Scientist: How does an antibody grip a patch where acidic side chains sit among small residues and exposed backbone? The site, on a PapB/FocB family fimbrial expression transcriptional regulator from Neptuniibacter halophilus, spans helices and loops.

The target sequence is: MFKKGKTSPEHVALLLEQVPIRAGSQAVRDAATEYMVNGGSQPEIAAKYEVEQASISRLVSRLRELNDWAVNVAKYND

The starting Fv is: VH: EVQLQESGPSLVKPSQTLSLTCSVTGDSVTSLSLSWIRKFPGNKLEYMGYITPLGSTSYHPSLKSRISITRDTSKNQHYLQLSSVTTEDTATYYCANLLRGYWGEGTLVTVSA VL: DIVLTQSPATLSVTPGDSVSLSCRASQSVDSYLHWYQQKSHESPRLLIKYASTLMSGIPSRFSGSGSGTDFTLSINSVETEDFGMYFCQQRYDWPLTFGGGTKLEIK

Numbering is sequential along each chain. H: and L: mark the antibody's heavy and light chains, and target residues have no prefix.

Colleague: Every structure and binding effect here comes from computational prediction, not measurement. Each round is compared with the best design so far, the reference.

Scientist: What about H:Pro53Asn with L:Tyr32Ser?

Colleague: The proline rests against Lys48 and Tyr49, the tyrosine against Glu52. Together the substitutions are predicted to diminish binding sharply. No reliable pose emerges; lost ring packing may matter, but neither change can be singled out.

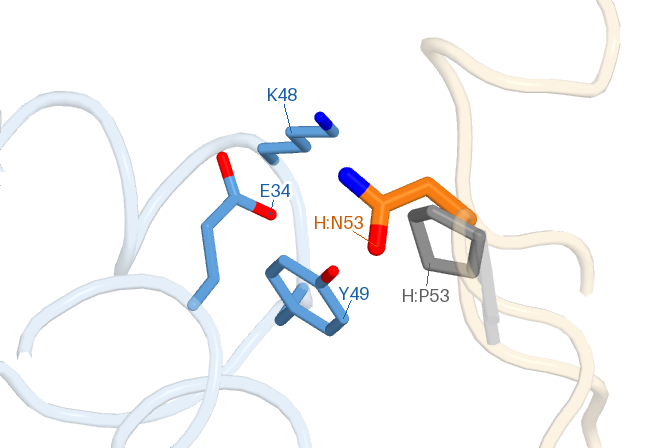
H:Pro53Asn overlaid on the earlier pose near Glu34, Lys48 and Tyr49, with the old side chain gray, the new orange and the target blue. Dashes in these pictures mark polar contacts in a single prediction; the text goes by what most predictions agree on, which may be fewer bonds.

Scientist: And H:Tyr50Asp?

Colleague: This CDR-H2 tyrosine packs against Ala27 and hydrogen-bonds to the backbone of Gly24 and Ala27. The variant scores below the reference. Its placement is uncertain, but aspartate is probably too short to reach those partners.

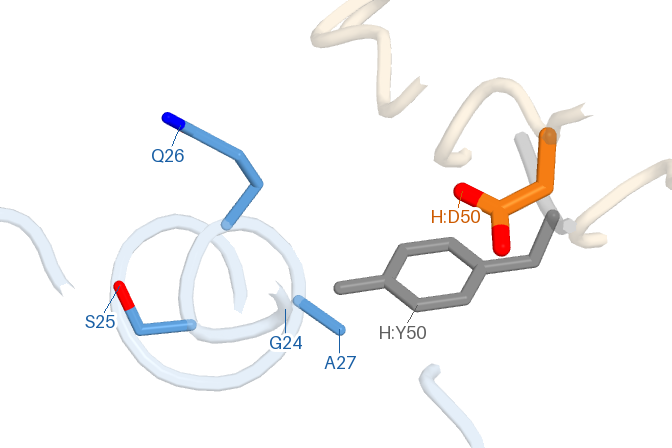
H:Tyr50Asp beside target residues Gly24 to Ala27.

Scientist: What happens with H:Thr30Tyr and H:Ser58Thr?

Colleague: H:Thr30 grazes Lys48, and H:Ser58 lies against Gly24. Computed binding goes down steeply. Both add bulk, though without a dependable structure, crowding is only a guess.

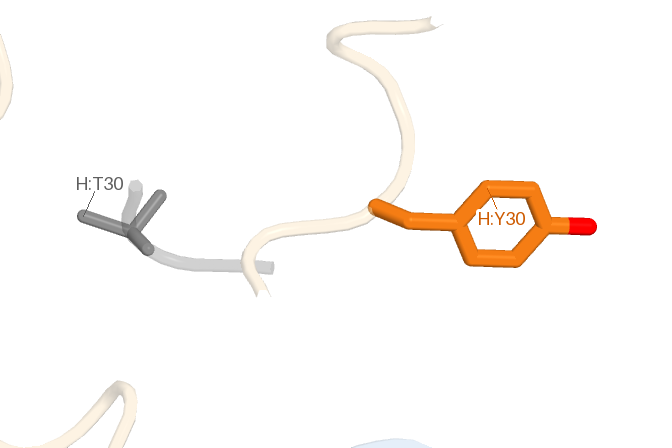
H:Thr30Tyr overlaid on the earlier pose, with no target residue close enough to draw.

Scientist: How about H:Tyr50Ser with H:Ser56Arg?

Colleague: Besides the tyrosine's contacts, this involves H:Ser56, which touches Gln26 and hydrogen-bonds to Asp30. Predicted binding is much weaker, and the pose is unresolved. Serine likely lacks the tyrosine's reach, and arginine may fit poorly despite complementing Asp30's charge.

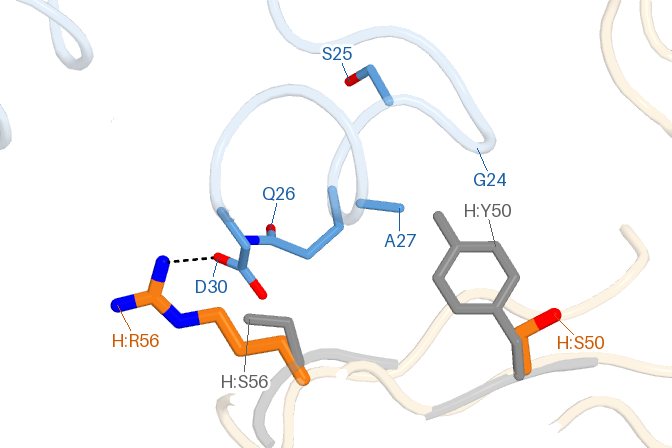
H:Tyr50Ser and H:Ser56Arg near Gly24 to Ala27 and Asp30.

Scientist: What does L:Arg91His do?

Colleague: The CDR-L3 arginine donates a hydrogen bond to Glu50's backbone. Histidine is predicted to destabilize the complex. The geometry is unclear, but a shorter, mostly neutral side chain plausibly suits this acidic loop less well.

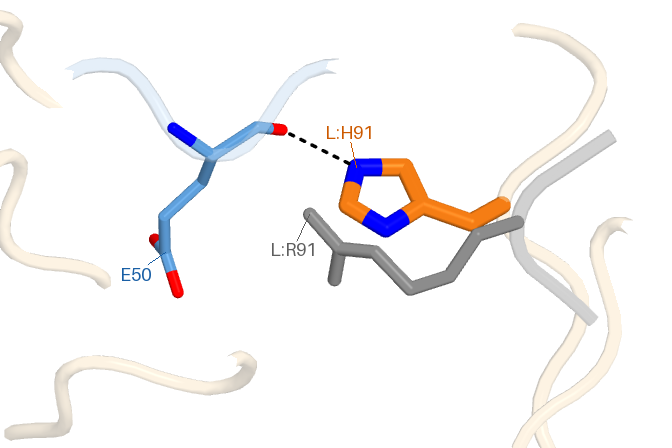
L:Arg91His near Glu50.

Scientist: And H:Leu54Ile with H:Leu98Arg?

Colleague: H:Leu54 packs against Asp30 and Tyr49, while H:Leu98's backbone bonds to Glu50. The pair scores far below the reference. With no trustworthy pose, contacts cannot explain why, so the starting design stands.

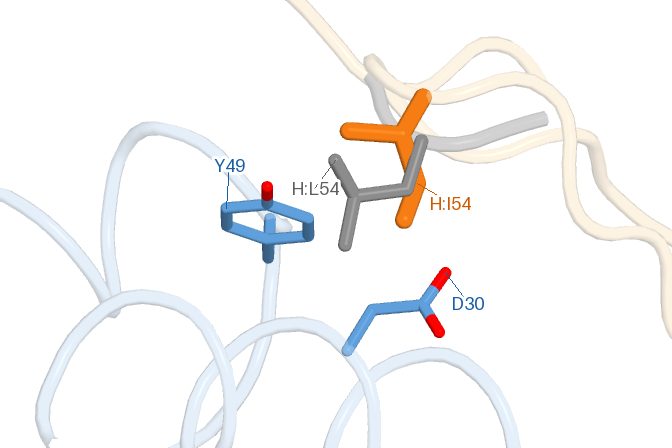
H:Leu54Ile near Asp30 and Tyr49.

Scientist: What about H:Ser33Asn?

Colleague: This CDR-H1 serine shares a backbone-to-backbone hydrogen bond with Lys48, bonds to the main chain of Lys48 and Tyr49, and touches Tyr49. The substitution is predicted to boost binding and becomes the reference. Asparagine keeps the backbone pairing and Tyr49 packing, but trades the other bonds for packing and a hydrogen bond with Glu50. Its longer amide probably reaches the carboxylate better.

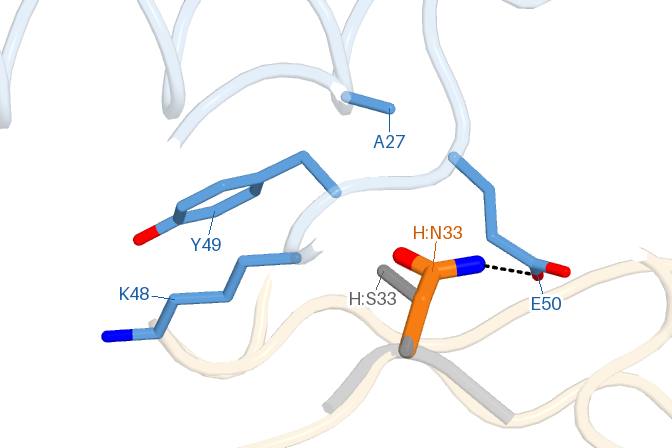
H:Ser33Asn among Ala27, Lys48, Tyr49 and Glu50.

Scientist: How do H:Ser58Ala and L:Tyr50Arg fare?

Colleague: The serine sits against Gly24; the CDR-L2 tyrosine packs against and hydrogen-bonds to Glu52. Computed binding goes up, and both are kept. Arginine forms a salt bridge with Glu52, alanine only brushes Gly24 and Gln26, and H:Tyr50 gains packing against Gln26. Charge pairing is a plausible cause, though the effects are inseparable.

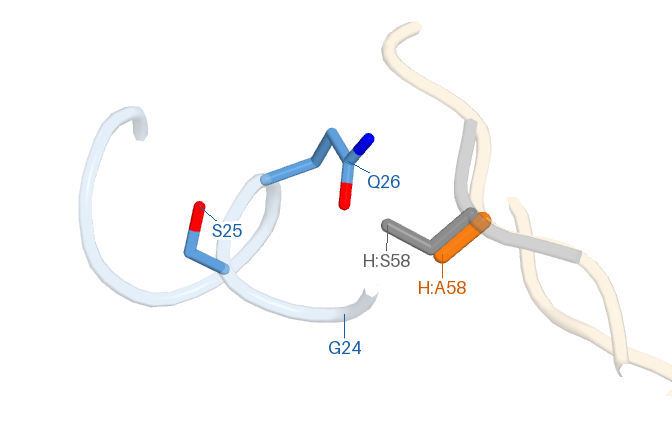
H:Ser58Ala beside Gly24, Ser25 and Gln26.

Scientist: What of L:Asp30Ser with L:Tyr32Asn?

Colleague: In CDR-L1, the aspartate has no lasting target contact, and the tyrosine leans on Glu52. Predicted binding is stronger, so both carry forward. Serine also makes no steady contact, while asparagine adds a hydrogen bond to Glu52. That bond may help, as may removing negative charge near an acidic loop.

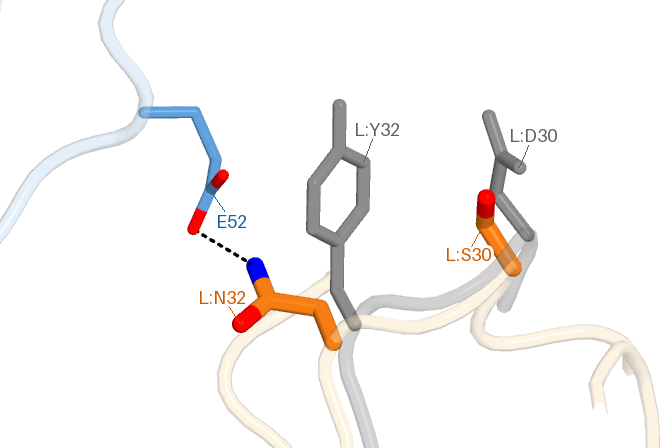
L:Asp30Ser and L:Tyr32Asn, shown with Glu52.

Scientist: And H:Ser35Asn with H:Leu99Ile?

Colleague: H:Ser35 scarcely reaches Glu50. H:Leu99, in CDR-H3, packs against Glu50 and bonds to it through its own backbone. The pair is predicted to stabilize the complex and joins the reference. Asparagine hydrogen-bonds to Glu50, while isoleucine keeps the leucine's contacts and adds Ala47. The extra donor and the nonpolar packing could both contribute.

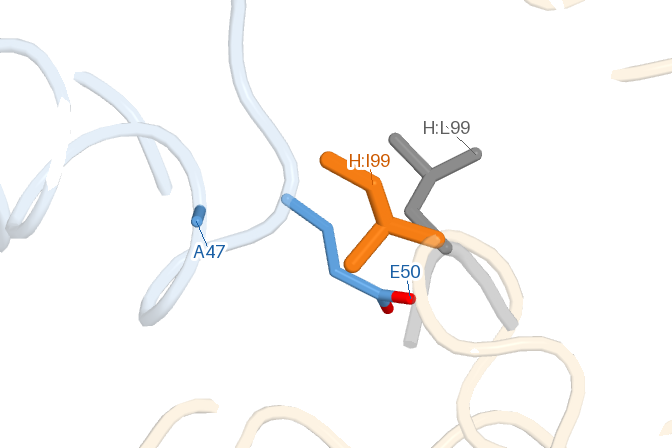
H:Leu99Ile against Ala47 and Glu50.

Scientist: What about H:Ala58Ile with H:Ile99Val?

Colleague: The alanine skims Gly24 and Gln26; the isoleucine contacts Ala47 and Glu50. This variant scores far below the reference. Valine loses Ala47, H:Ile58 presses against Gln26, and H:Tyr50 loses a bond it had acquired to Gln26's backbone. Branching at H:58 may be awkward, as the threonine round also suggests, but neither round isolates it.

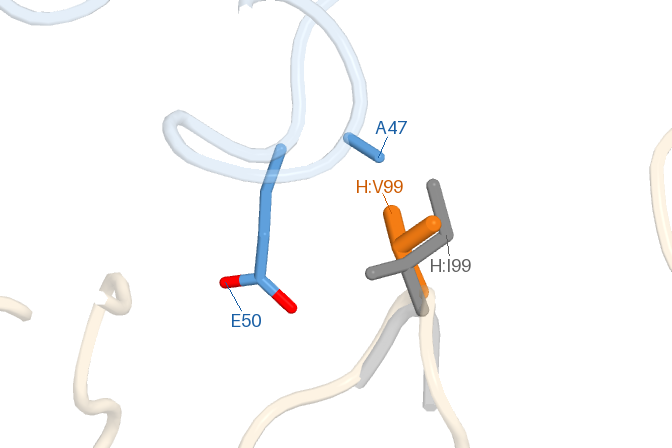
H:Ile99Val near Ala47 and Glu50.

Scientist: How about H:Ser56Gly with L:Asn32Gln?

Colleague: The serine touches Gln26 and bonds to Asp30; the asparagine bonds to Glu52. Computed binding barely moves, and the reference stays. Glycine bonds to Asp30 through its backbone, and glutamine merely packs against Glu52. New packing, of H:Leu54 against Thr33 and H:Ala58 against Gly24, may offset the losses.

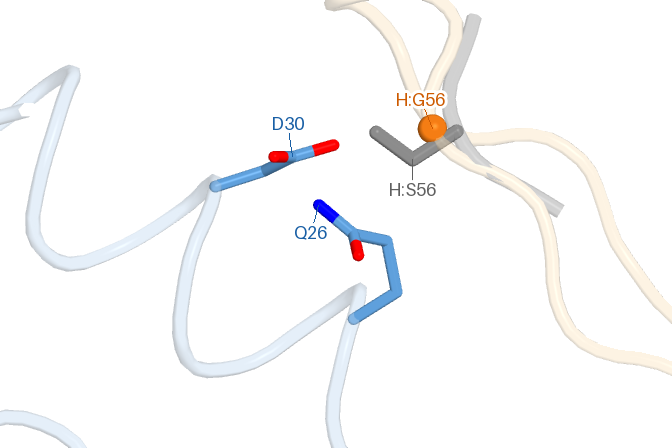
H:Ser56Gly near Gln26 and Asp30.

Scientist: What does H:Leu32Tyr do?

Colleague: The leucine only grazes Lys48. The variant scores about level with the reference and is not kept. Tyrosine packs against Ala47 and Lys48, but H:Asn33 swaps its Glu50 bond for one to Tyr49's backbone, perhaps cancelling the gain.

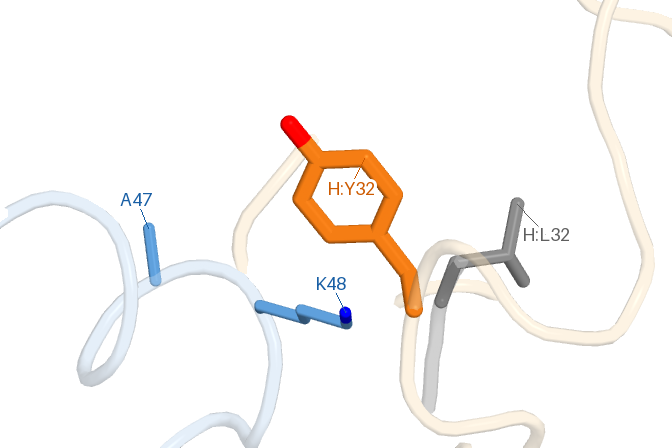
H:Leu32Tyr beside Ala47 and Lys48.

Scientist: And H:Ser31Asp?

Colleague: This serine also makes marginal contact with Lys48. Predicted binding is essentially unchanged, so serine stays. Aspartate forms a salt bridge with Lys48, which may barely repay the cost of shedding water from both charges.

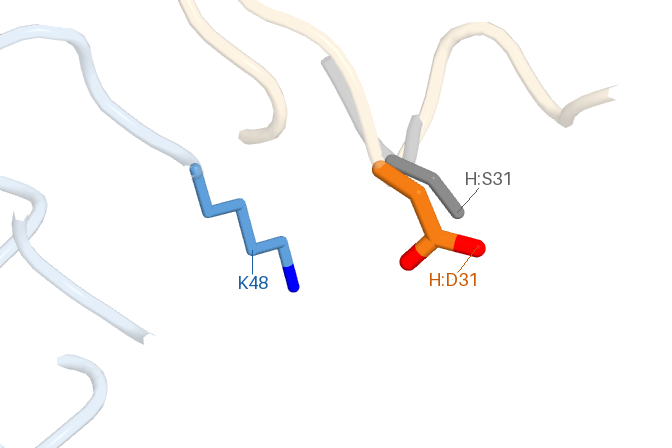
H:Ser31Asp near Lys48.

Scientist: What about H:Ser31Glu with H:Tyr50Phe?

Colleague: H:Ser31 brushes Lys48. H:Tyr50 now bonds to the backbone of Gly24, Gln26 and Ala27, and packs against the latter two. Computed binding goes down sharply. Glutamate pairs with Lys48 and H:Thr57 gains a backbone bond to Gln26, but phenylalanine keeps only the ring packing. Since aspartate at H:31 is tolerated, the missing hydroxyl is the likelier cause.

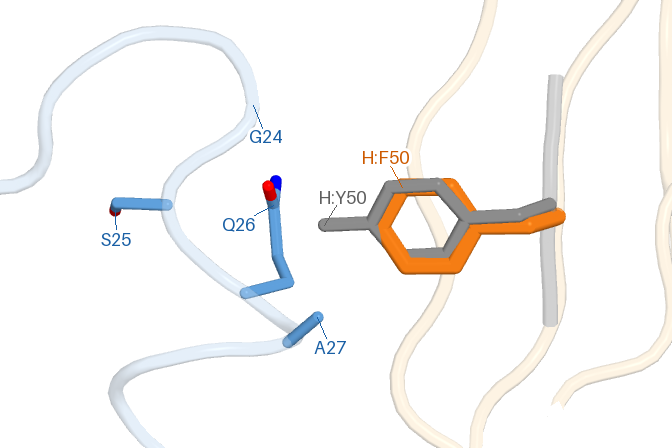
H:Tyr50Phe beside Gly24 to Ala27.

Scientist: And H:Asn35Asp?

Colleague: The asparagine hydrogen-bonds to Glu50. The substitution is predicted to destabilize the complex greatly. Aspartate puts a negative charge beside Glu50, and H:Asn33 loses its bond there too. With shape nearly unchanged, repulsion and the lost donor probably explain it.

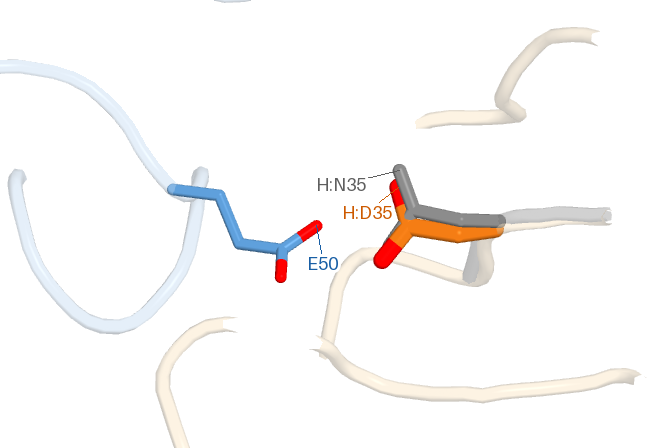
H:Asn35Asp next to Glu50.

Scientist: Which design is best overall?

Colleague: The reference carrying H:Ser33Asn, H:Ser35Asn, H:Ser58Ala, H:Leu99Ile, L:Asp30Ser, L:Tyr32Asn and L:Tyr50Arg. Its predicted binding is much stronger than the starting design's, with a confidently modelled interface.

Its sequence is: VH: EVQLQESGPSLVKPSQTLSLTCSVTGDSVTSLNLNWIRKFPGNKLEYMGYITPLGSTAYHPSLKSRISITRDTSKNQHYLQLSSVTTEDTATYYCANLIRGYWGEGTLVTVSA VL: DIVLTQSPATLSVTPGDSVSLSCRASQSVSSNLHWYQQKSHESPRLLIKRASTLMSGIPSRFSGSGSGTDFTLSINSVETEDFGMYFCQQRYDWPLTFGGGTKLEIK

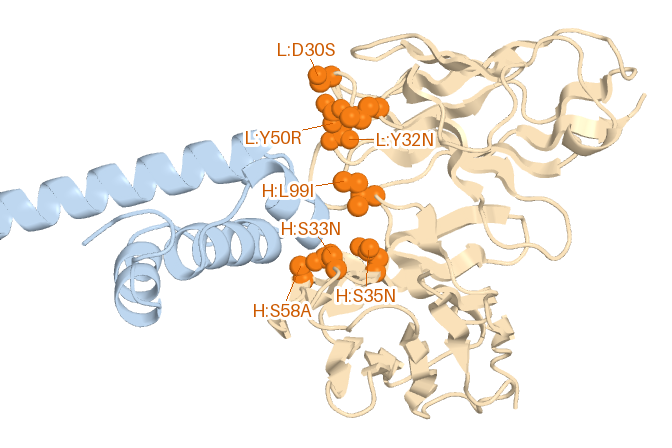
The final complex, with the target pale blue, the binder pale orange and side chains that differ from the start as orange spheres.

Scientist: So what does this target want?

Colleague: The predictions favor hydrogen-bond donors around its acidic loop. Glu50 takes amides at H:33 and H:35, backbone bonds from H:98 and H:99, and L:Arg91 on its main chain. Glu52 pairs with arginine at L:50 and asparagine at L:32. Across the site, H:Tyr50 supplies a ring and a hydroxyl for Gly24, Gln26 and Ala27, while small polar H:Thr52 and H:Ser56 meet Asp30. Nonpolar packing comes from H:Pro53 and H:Leu54 at Tyr49, H:Ile99 at Ala47, and L:Trp94 at Ala23 and Gly24.

They disfavor negative charge beside Glu50, shortening L:Arg91 to histidine, replacing H:Tyr50 and, more tentatively, branching at H:58. Extra contacts with Lys48 bring no clear predicted gain.